# A nanobody against an arginine-rich site on a secreted protein

A tryptophan in a loop marks this site on the target, a secreted protein or one domain of it. The site also includes a loop histidine, small hydrophobic residues and strands bearing several arginines.

Target sequence: MLRYVLIPFLGLAGPFAAHAADPVIEQATAEPSGDTWRFSVTISHPDTGWEHYADGWRVLDMAGNELGLRVLAHPHVNEQPFTRSLAGVRLPAGTTQVQIQARCNLDGWAATTTVIDLH

Starting nanobody: QLQLVESGGGLVQPGGSLRLSCEASGFTFDSSDNAWYRQAPGKQRELVAFIDYDGGTHYADSVKGRFTISRDNAKNTVYLQMNSLRPEDTAIYYCAKFEDYSNRDDEDYWGKGTPVTVSS

Here is the predicted structure of the unmutated complex.
Amino acid sequence: MLRYVLIPFLGLAGPFAAHAADPVIEQATAEPSGDTWRFSVTISHPDTGWEHYADGWRVLDMAGNELGLRVLAHPHVNEQPFTRSLAGVRLPAGTTQVQIQARCNLDGWAATTTVIDLH
Amino acid sequence: QLQLVESGGGLVQPGGSLRLSCEASGFTFDSSDNAWYRQAPGKQRELVAFIDYDGGTHYADSVKGRFTISRDNAKNTVYLQMNSLRPEDTAIYYCAKFEDYSNRDDEDYWGKGTPVTVSS
Repeated sequence: MLRYVLIPFLGLAGPFAAHAADPVIEQATAEPSGDTWRFSVTISHPDTGWEHYADGWRVLDMAGNELGLRVLAHPHVNEQPFTRSLAGVRLPAGTTQVQIQARCNLDGWAATTTVIDLH
Repeated sequence: QLQLVESGGGLVQPGGSLRLSCEASGFTFDSSDNAWYRQAPGKQRELVAFIDYDGGTHYADSVKGRFTISRDNAKNTVYLQMNSLRPEDTAIYYCAKFEDYSNRDDEDYWGKGTPVTVSS
């Protein structure tokens, strides 16, 4: 009974490996900077090159509206995990939580988000 | 402070050509990657063409063979030559600059965009 072989095969089986290939948010932090916020997000993803890579993450309010988008401009095949920042994000007054959602170019936005508590 | 200004957009017939320019003012493109992105109404922004700091290029499949990205560092300008234009190339085109070095977080710079309309 060799069920563990299925997981590596699914990961290598092409288009149906999408959910196992969602970018993982390893860490997310937010810091106020004047009237705006700076977000720093550490991501891991099994980038293979231009055909399959983490290509962005975004800051959402708790209703799912996009407040900021960080484009990840190119593949990071060997630099994993990696951290990128987005500055100048304006949050509505009274905002106490936001969500971070990552995306890859093949599968789109990840199924789950990571909540940041702002206080 | 760096500003990116796109130019060269406009109205063109299918099969026509346009050359987009993106001029940096204030500083140089040293040690940076550059790209052209586009966004059509109701669609997400998508990569069109990418050029890394040492001149390596990458193109979206939809434009490969028709579009060419190039950079002239002496003029602080990035170009997108667009040939054999199709109605589906209609979008606002954005120039972008990415700094990808050391332990500093990358800073993204975006132009305001230049509209391109391909229709008969």

All structures and binding effects here came from model predictions, and experiments might show something different. Residues are numbered sequentially along each chain, not by an antibody scheme, and belong to the binder unless assigned to the target. Each variant was built on and compared with the current lead, initially the starting nanobody.

## CDR3 and the target's strands

The first variant, with methionine in place of Phe98 and tyrosine in place of Asp108, was a poorer predicted binder. Phe98 had rested against target Val71 and Ala73, and Asp108 had formed a salt bridge with target Arg70. The variant could not be placed reliably, so its contacts were unknown.

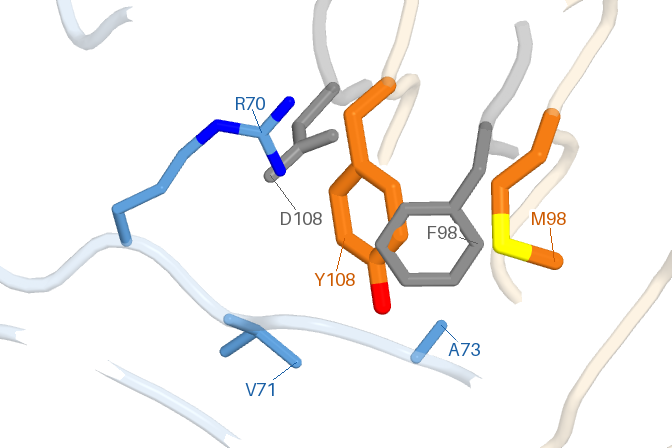
Methionine in place of Phe98 and tyrosine in place of Asp108, with old side chains gray, new ones orange, and target Arg70, Val71 and Ala73 blue. In every panel, a dashed line is a polar contact in that particular model; the text counts only contacts that most of the models share.

Asparagine in place of both Ser102 and Asp105, with aspartate in place of Glu107, gave a far better predicted binder, which became the current lead. Position 105 gave up its bonds to target Arg38 and Ser85, previously unengaged position 107 took over the Arg38 salt bridge, and position 102 stayed free. Asp33 replaced Asp100 as a hydrogen-bond partner of target His74, Glu99 paired with target Arg84, and Asp106 bonded backbone to backbone with target Ser85. The gain may have reflected this broad rearrangement, and no single edit could be credited.

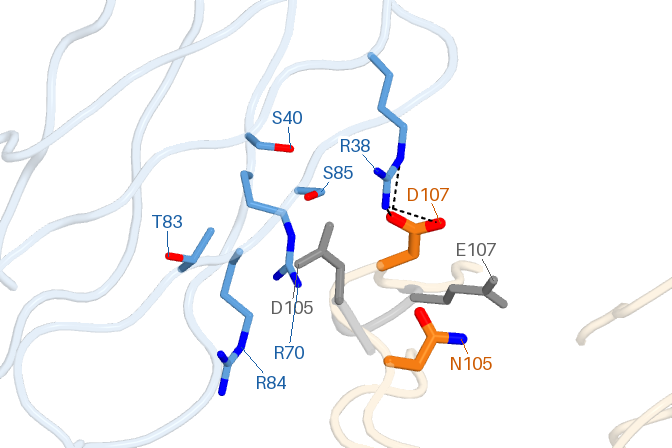
Asparagine in place of Asp105 and aspartate in place of Glu107, near target Arg38, Arg84 and Ser85.

Aspartate in place of Phe98 with glutamate in place of Asp108 was expected to hurt. Both new acids paired with target Arg70, and Glu108 also bonded to the backbone of target Val71. These contacts apparently did not make up for removing the ring from target Val71 and Ala73.

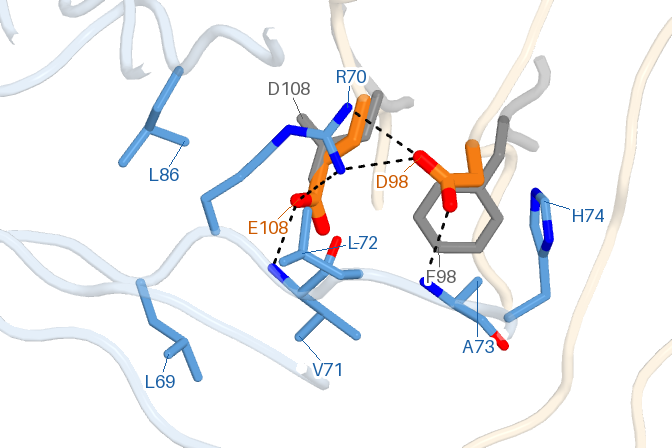
Aspartate in place of Phe98 and glutamate in place of Asp108, near target Arg70, Val71 and Ala73.

## Around target His74 and Arg84

Glycine in place of Asp33 in CDR1 and serine in place of Arg104 in CDR3 were together predicted to impair binding greatly. Gly33 lost the hydrogen bond to target His74, while position 104, previously free, only grazed target Thr83 and Arg84. Phe50 also left target Ala73, and Glu99 lost its bridge to target Arg84.

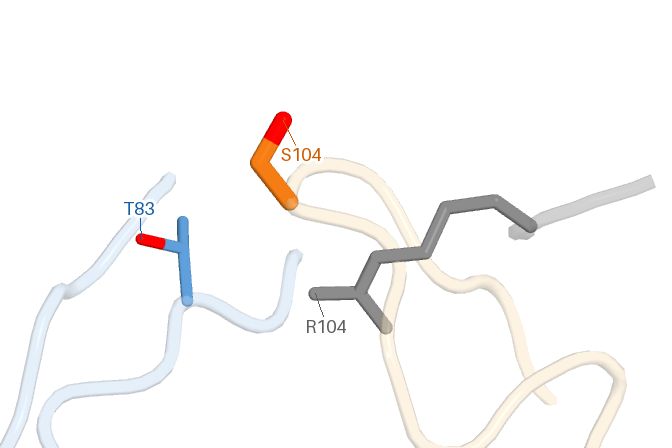
Serine in place of Arg104 near target Thr83, with the old binder overlaid on the new pose.

With glutamate in place of Asp100, the nanobody was expected to be a weaker binder. Neither acid held a steady contact, but the links from Asp33, Glu99 and the Asp106 backbone to target His74, Arg84 and Ser85 disappeared. The longer side chain may have unsettled CDR3.

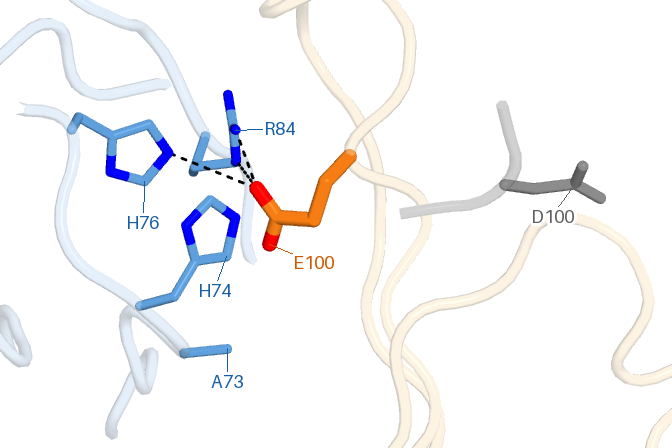
Glutamate in place of Asp100 near target His74 and Arg84, with the old binder overlaid on the new pose.

## The hydrophobic patch at target Trp50, Val71 and Ala73

Threonine in place of His58 in CDR2 made a far poorer predicted binder. The histidine had lain against target Trp50, and no dependable pose emerged without it. A small branched side chain probably could not supply the same flat surface.

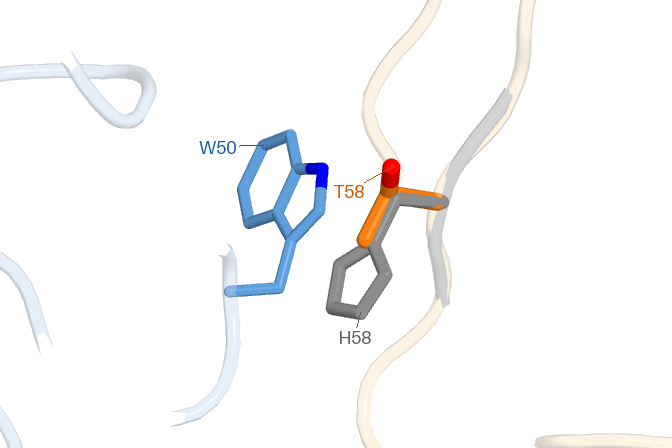
Threonine in place of His58 beside target Trp50, with the variant overlaid on the earlier pose.

Tryptophan in place of Phe98 plus tyrosine in place of Asp106 was expected to hurt badly. The larger ring at 98 kept target Ala73 but lost Val71. Tyr106 retained contacts with target Arg70 and Arg84 but lost the backbone bond to Ser85. Added bulk at either position could have been responsible.

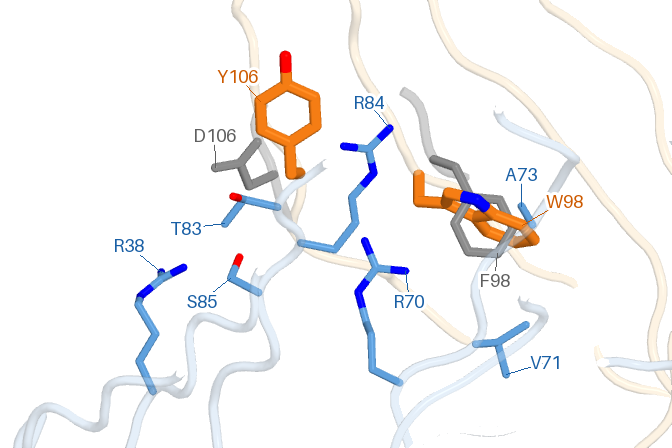
Tryptophan in place of Phe98 and tyrosine in place of Asp106, near target Val71, Ala73, Arg84 and Ser85.

Isoleucine in place of Phe50 in CDR2 was predicted to impair binding sharply. Phenylalanine had spanned target Trp50, Ala73 and His74, whereas isoleucine missed Ala73, and CDR3 contacts were reshuffled. Hydrophobicity alone seemed insufficient without the ring's breadth.

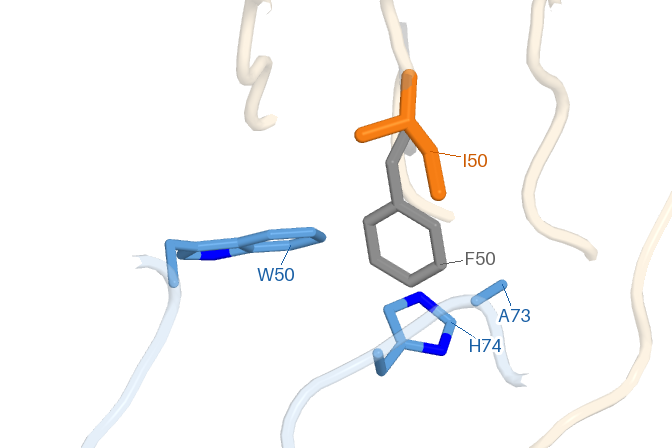
Isoleucine in place of Phe50, near target Trp50, Ala73 and His74.

The variant with glycine in place of Phe50 was expected to be a much weaker binder. With no side chain left to cover target Trp50, Ala73 and His74, its placement became uncertain, consistent with the ring serving as an anchor.

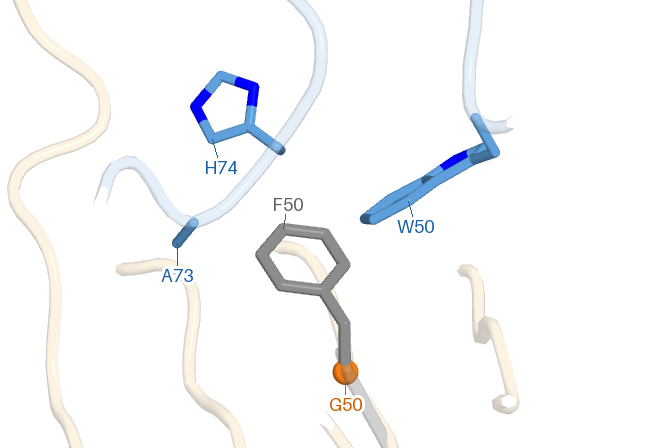
Glycine in place of Phe50 near target Trp50, Ala73 and His74, with the variant overlaid on the earlier pose.

## CDR3 and the margins of the interface

Tryptophan in place of Asp107 produced a much poorer predicted binder. It exchanged the salt bridge to target Arg38 for contact with target Ala87, and the Glu99 bridge and Asp106 backbone bond to target Arg84 and Ser85 were lost. Asp106 gained a bridge to that arginine, but charge pairing at 107 appeared to matter more.

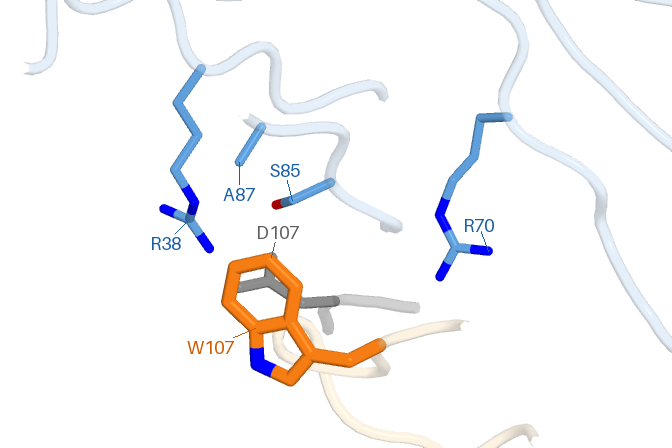
Tryptophan in place of Asp107, near target Arg38 and Ala87.

Valine in place of Asn34, with isoleucine in place of both Thr57 and Arg104, left predicted binding about unchanged and was not carried forward. These positions, spread across the CDRs, made no lasting target contact before or after. Asp106 and Asp107 gained hydrogen bonds to target Ser85 without evident benefit.

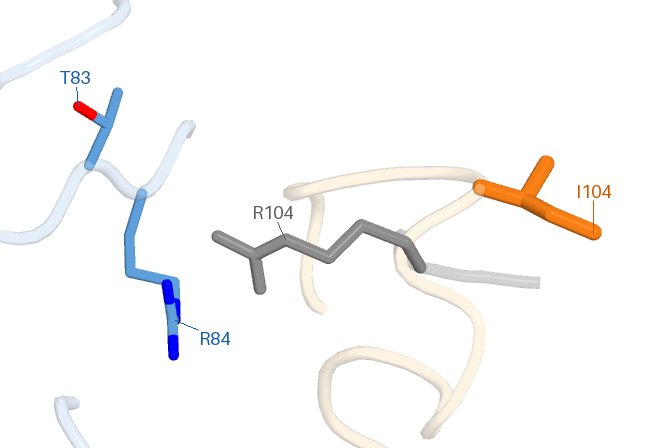
Isoleucine in place of Arg104, near target Thr83 and Arg84.

On its own, isoleucine in place of Phe98 was expected to hurt greatly. No reliable pose remained, suggesting that a branched aliphatic group could not cover target Val71 and Ala73 as the flat ring had.

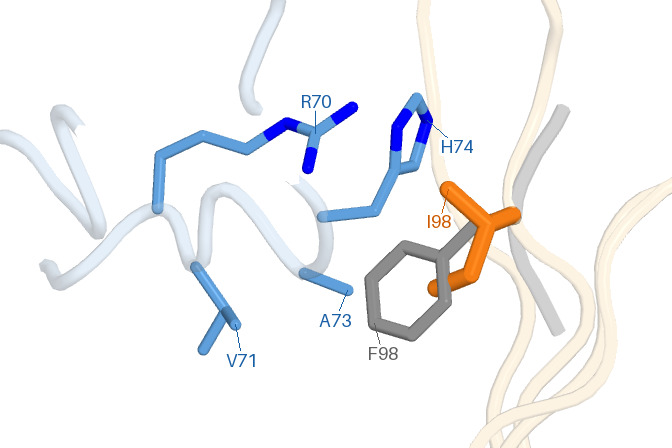
Isoleucine in place of Phe98, near target Val71 and Ala73.

## Around target Arg38 and Ser85

Leucine in place of Phe29 in CDR1 and glutamate in place of Asp107 were together predicted to improve binding, and this variant became the current lead. Position 29 had no steady target contact in either form. The restored Glu107, unengaged in the starting design, now bridged to target Arg38 and lay against Ser85, while Asp106 gained bonds to both. Glutamate's reach may have suited the rearranged loop, though an indirect contribution from Leu29 remained possible.

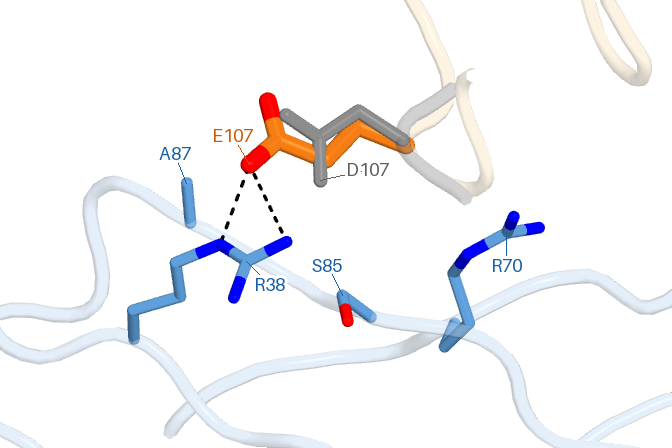
Glutamate in place of Asp107, near target Arg38 and Ser85.

Threonine in place of Tyr101 with arginine in place of Glu107 yielded a far poorer predicted binder. Tyr101 had only brushed target His74, and Thr101 bonded through its backbone to target Arg84. Arg107, however, lost the contacts with target Arg38 and Ser85, and the pose shifted. Repulsion between the arginines was a plausible contributor.

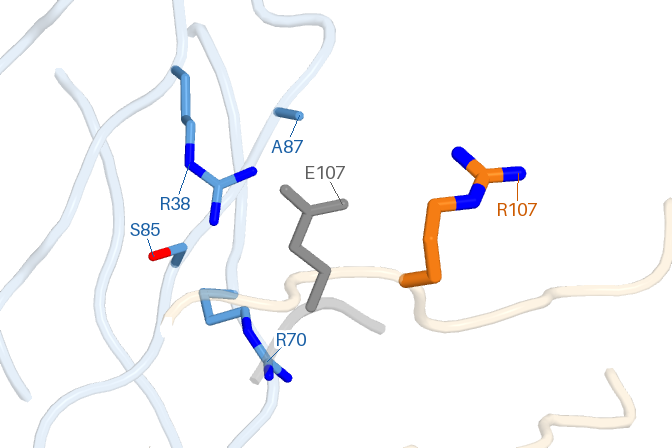
Arginine in place of Glu107, near target Arg38 and Ser85.

Leucine in place of Phe50 combined with glycine in place of Asp106 was predicted to impair binding severely. The edits removed both the ring at target Trp50 and the acid engaging target Arg38 and Ser85. No trustworthy pose was found, and their effects could not be separated.

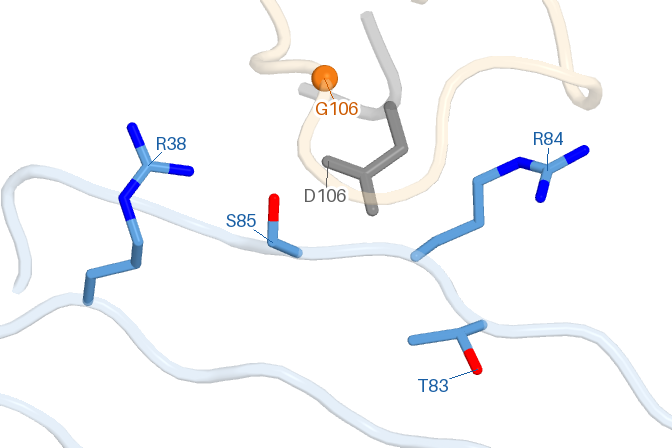
Glycine in place of Asp106, near target Arg38, Arg84 and Ser85.

With asparagine in place of Tyr101 and tryptophan in place of Glu107, a much weaker binder was expected. Position 101 moved its glancing contact from target His74 to Arg84. Trp107 again settled on target Ala87 at the expense of the Arg38 bridge, reinforcing the case for an acid here.

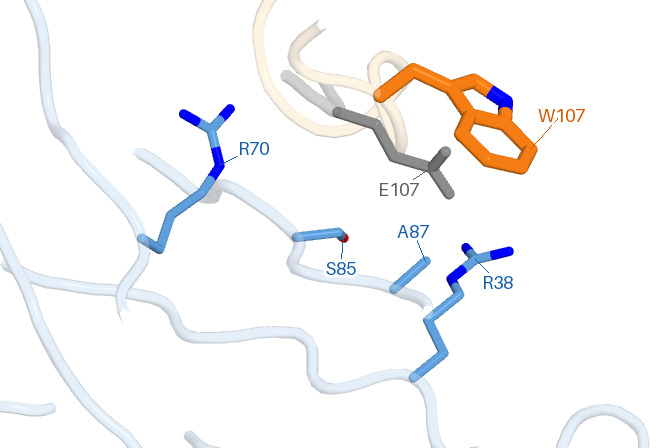
Tryptophan in place of Glu107, near target Arg38 and Ala87.

## The strands carrying target Arg70 and Ser85

Glutamine in place of Asp108 was expected to help, and the variant became the current lead. The amide gave up the salt bridge to target Arg70 but stayed against it and hydrogen-bonded to the backbone of target Leu69 and Val71. Glu99 picked up the bridge, and Asp106 swapped its backbone-to-backbone bond with target Ser85 for a side-chain bond to that backbone. Unlike a carboxylate, an amide can both donate and accept hydrogen bonds, which probably suited this strand.

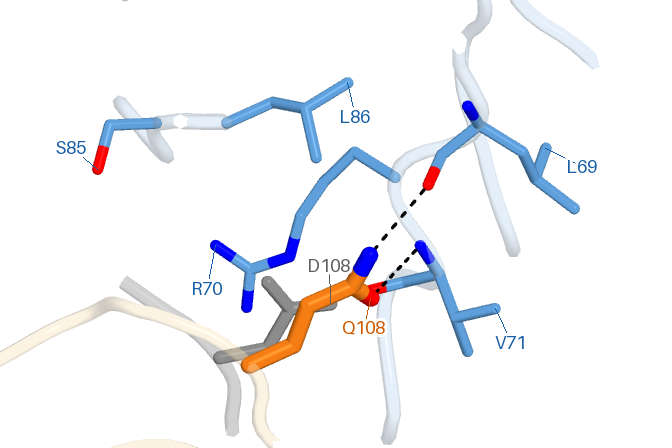
Glutamine in place of Asp108, near target Leu69, Arg70 and Val71.

Tyrosine in place of Phe98, isoleucine in place of Tyr101 and aspartate in place of Glu107 made a far poorer predicted binder. Tyr98 still covered target Val71 and Ala73, Ile101 held no steady contact, and the shorter Asp107 merely skimmed target Arg38. Hydrogen bonds from Asp33 to target His74 and from Asp106 to target Ser85 also vanished. Since aspartate at 107 had made the salt bridge earlier, its length alone was not a sufficient explanation.

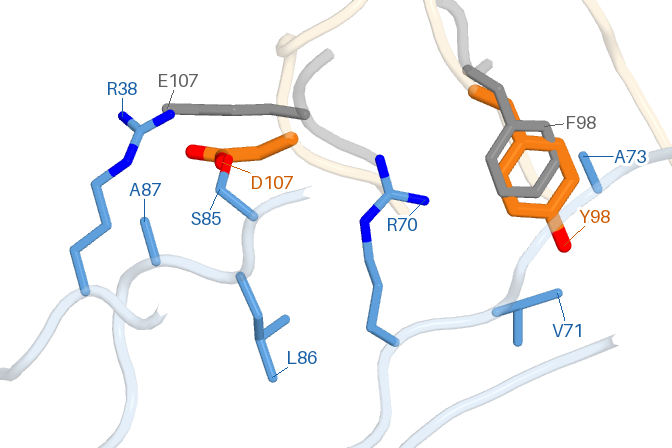
Tyrosine in place of Phe98 and aspartate in place of Glu107, near target Arg38, Val71, Ala73 and Ser85.

Serine in place of Asp106 was predicted to impair binding. It kept contact with target Arg84 and the Ser85 backbone, but lost other bonds, including the salt bridge to target Arg38. Asp100 engaged target Arg70 and Arg84 as Asp33 and Glu99 lost contacts. A neutral hydroxyl seemed to do only part of the acid's job.

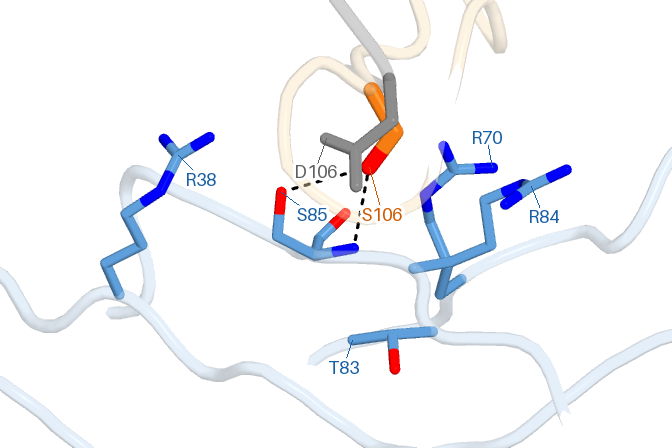
Serine in place of Asp106, near target Arg38, Arg70, Arg84 and Ser85.

## The whole interface

The best design was the variant that introduced Gln108, a far better predicted binder than the start, with a confidently modelled interface. It also carried Leu29, Asn102 and Asn105, while position 107 had returned to glutamate.

Final nanobody: QLQLVESGGGLVQPGGSLRLSCEASGFTLDSSDNAWYRQAPGKQRELVAFIDYDGGTHYADSVKGRFTISRDNAKNTVYLQMNSLRPEDTAIYYCAKFEDYNNRNDEQYWGKGTPVTVSS

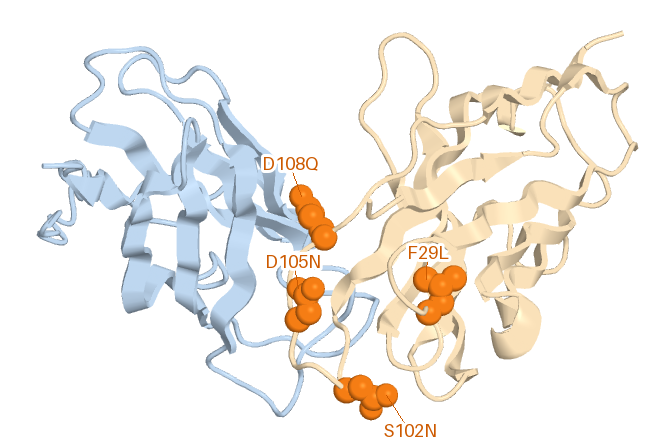
The final complex, with the target pale blue, the binder pale orange and side chains that differ from the start as orange spheres.

The predictions favored flat rings over the target's hydrophobic patch: Phe50 and His58 at target Trp50, and Phe98 at target Val71 and Ala73. Framework residues Tyr37, Leu47 and Trp110 added to this cover but were never varied. Along the strands, the predictions favored acids facing arginines, with Asp106 and Glu107 at target Arg38 and Glu99 at target Arg70 and Arg84. They preferred glutamine at 108 for the backbone of target Leu69 and Val71, and the best design kept Asp33 at target His74.

The edits to avoid, as modelled, were non-aromatic side chains at 50 or 98, threonine at 58, loss of the acid at 106 or 107, and a longer acid at 100. Larger rings at 98 also fared poorly, though they were tried only alongside other edits.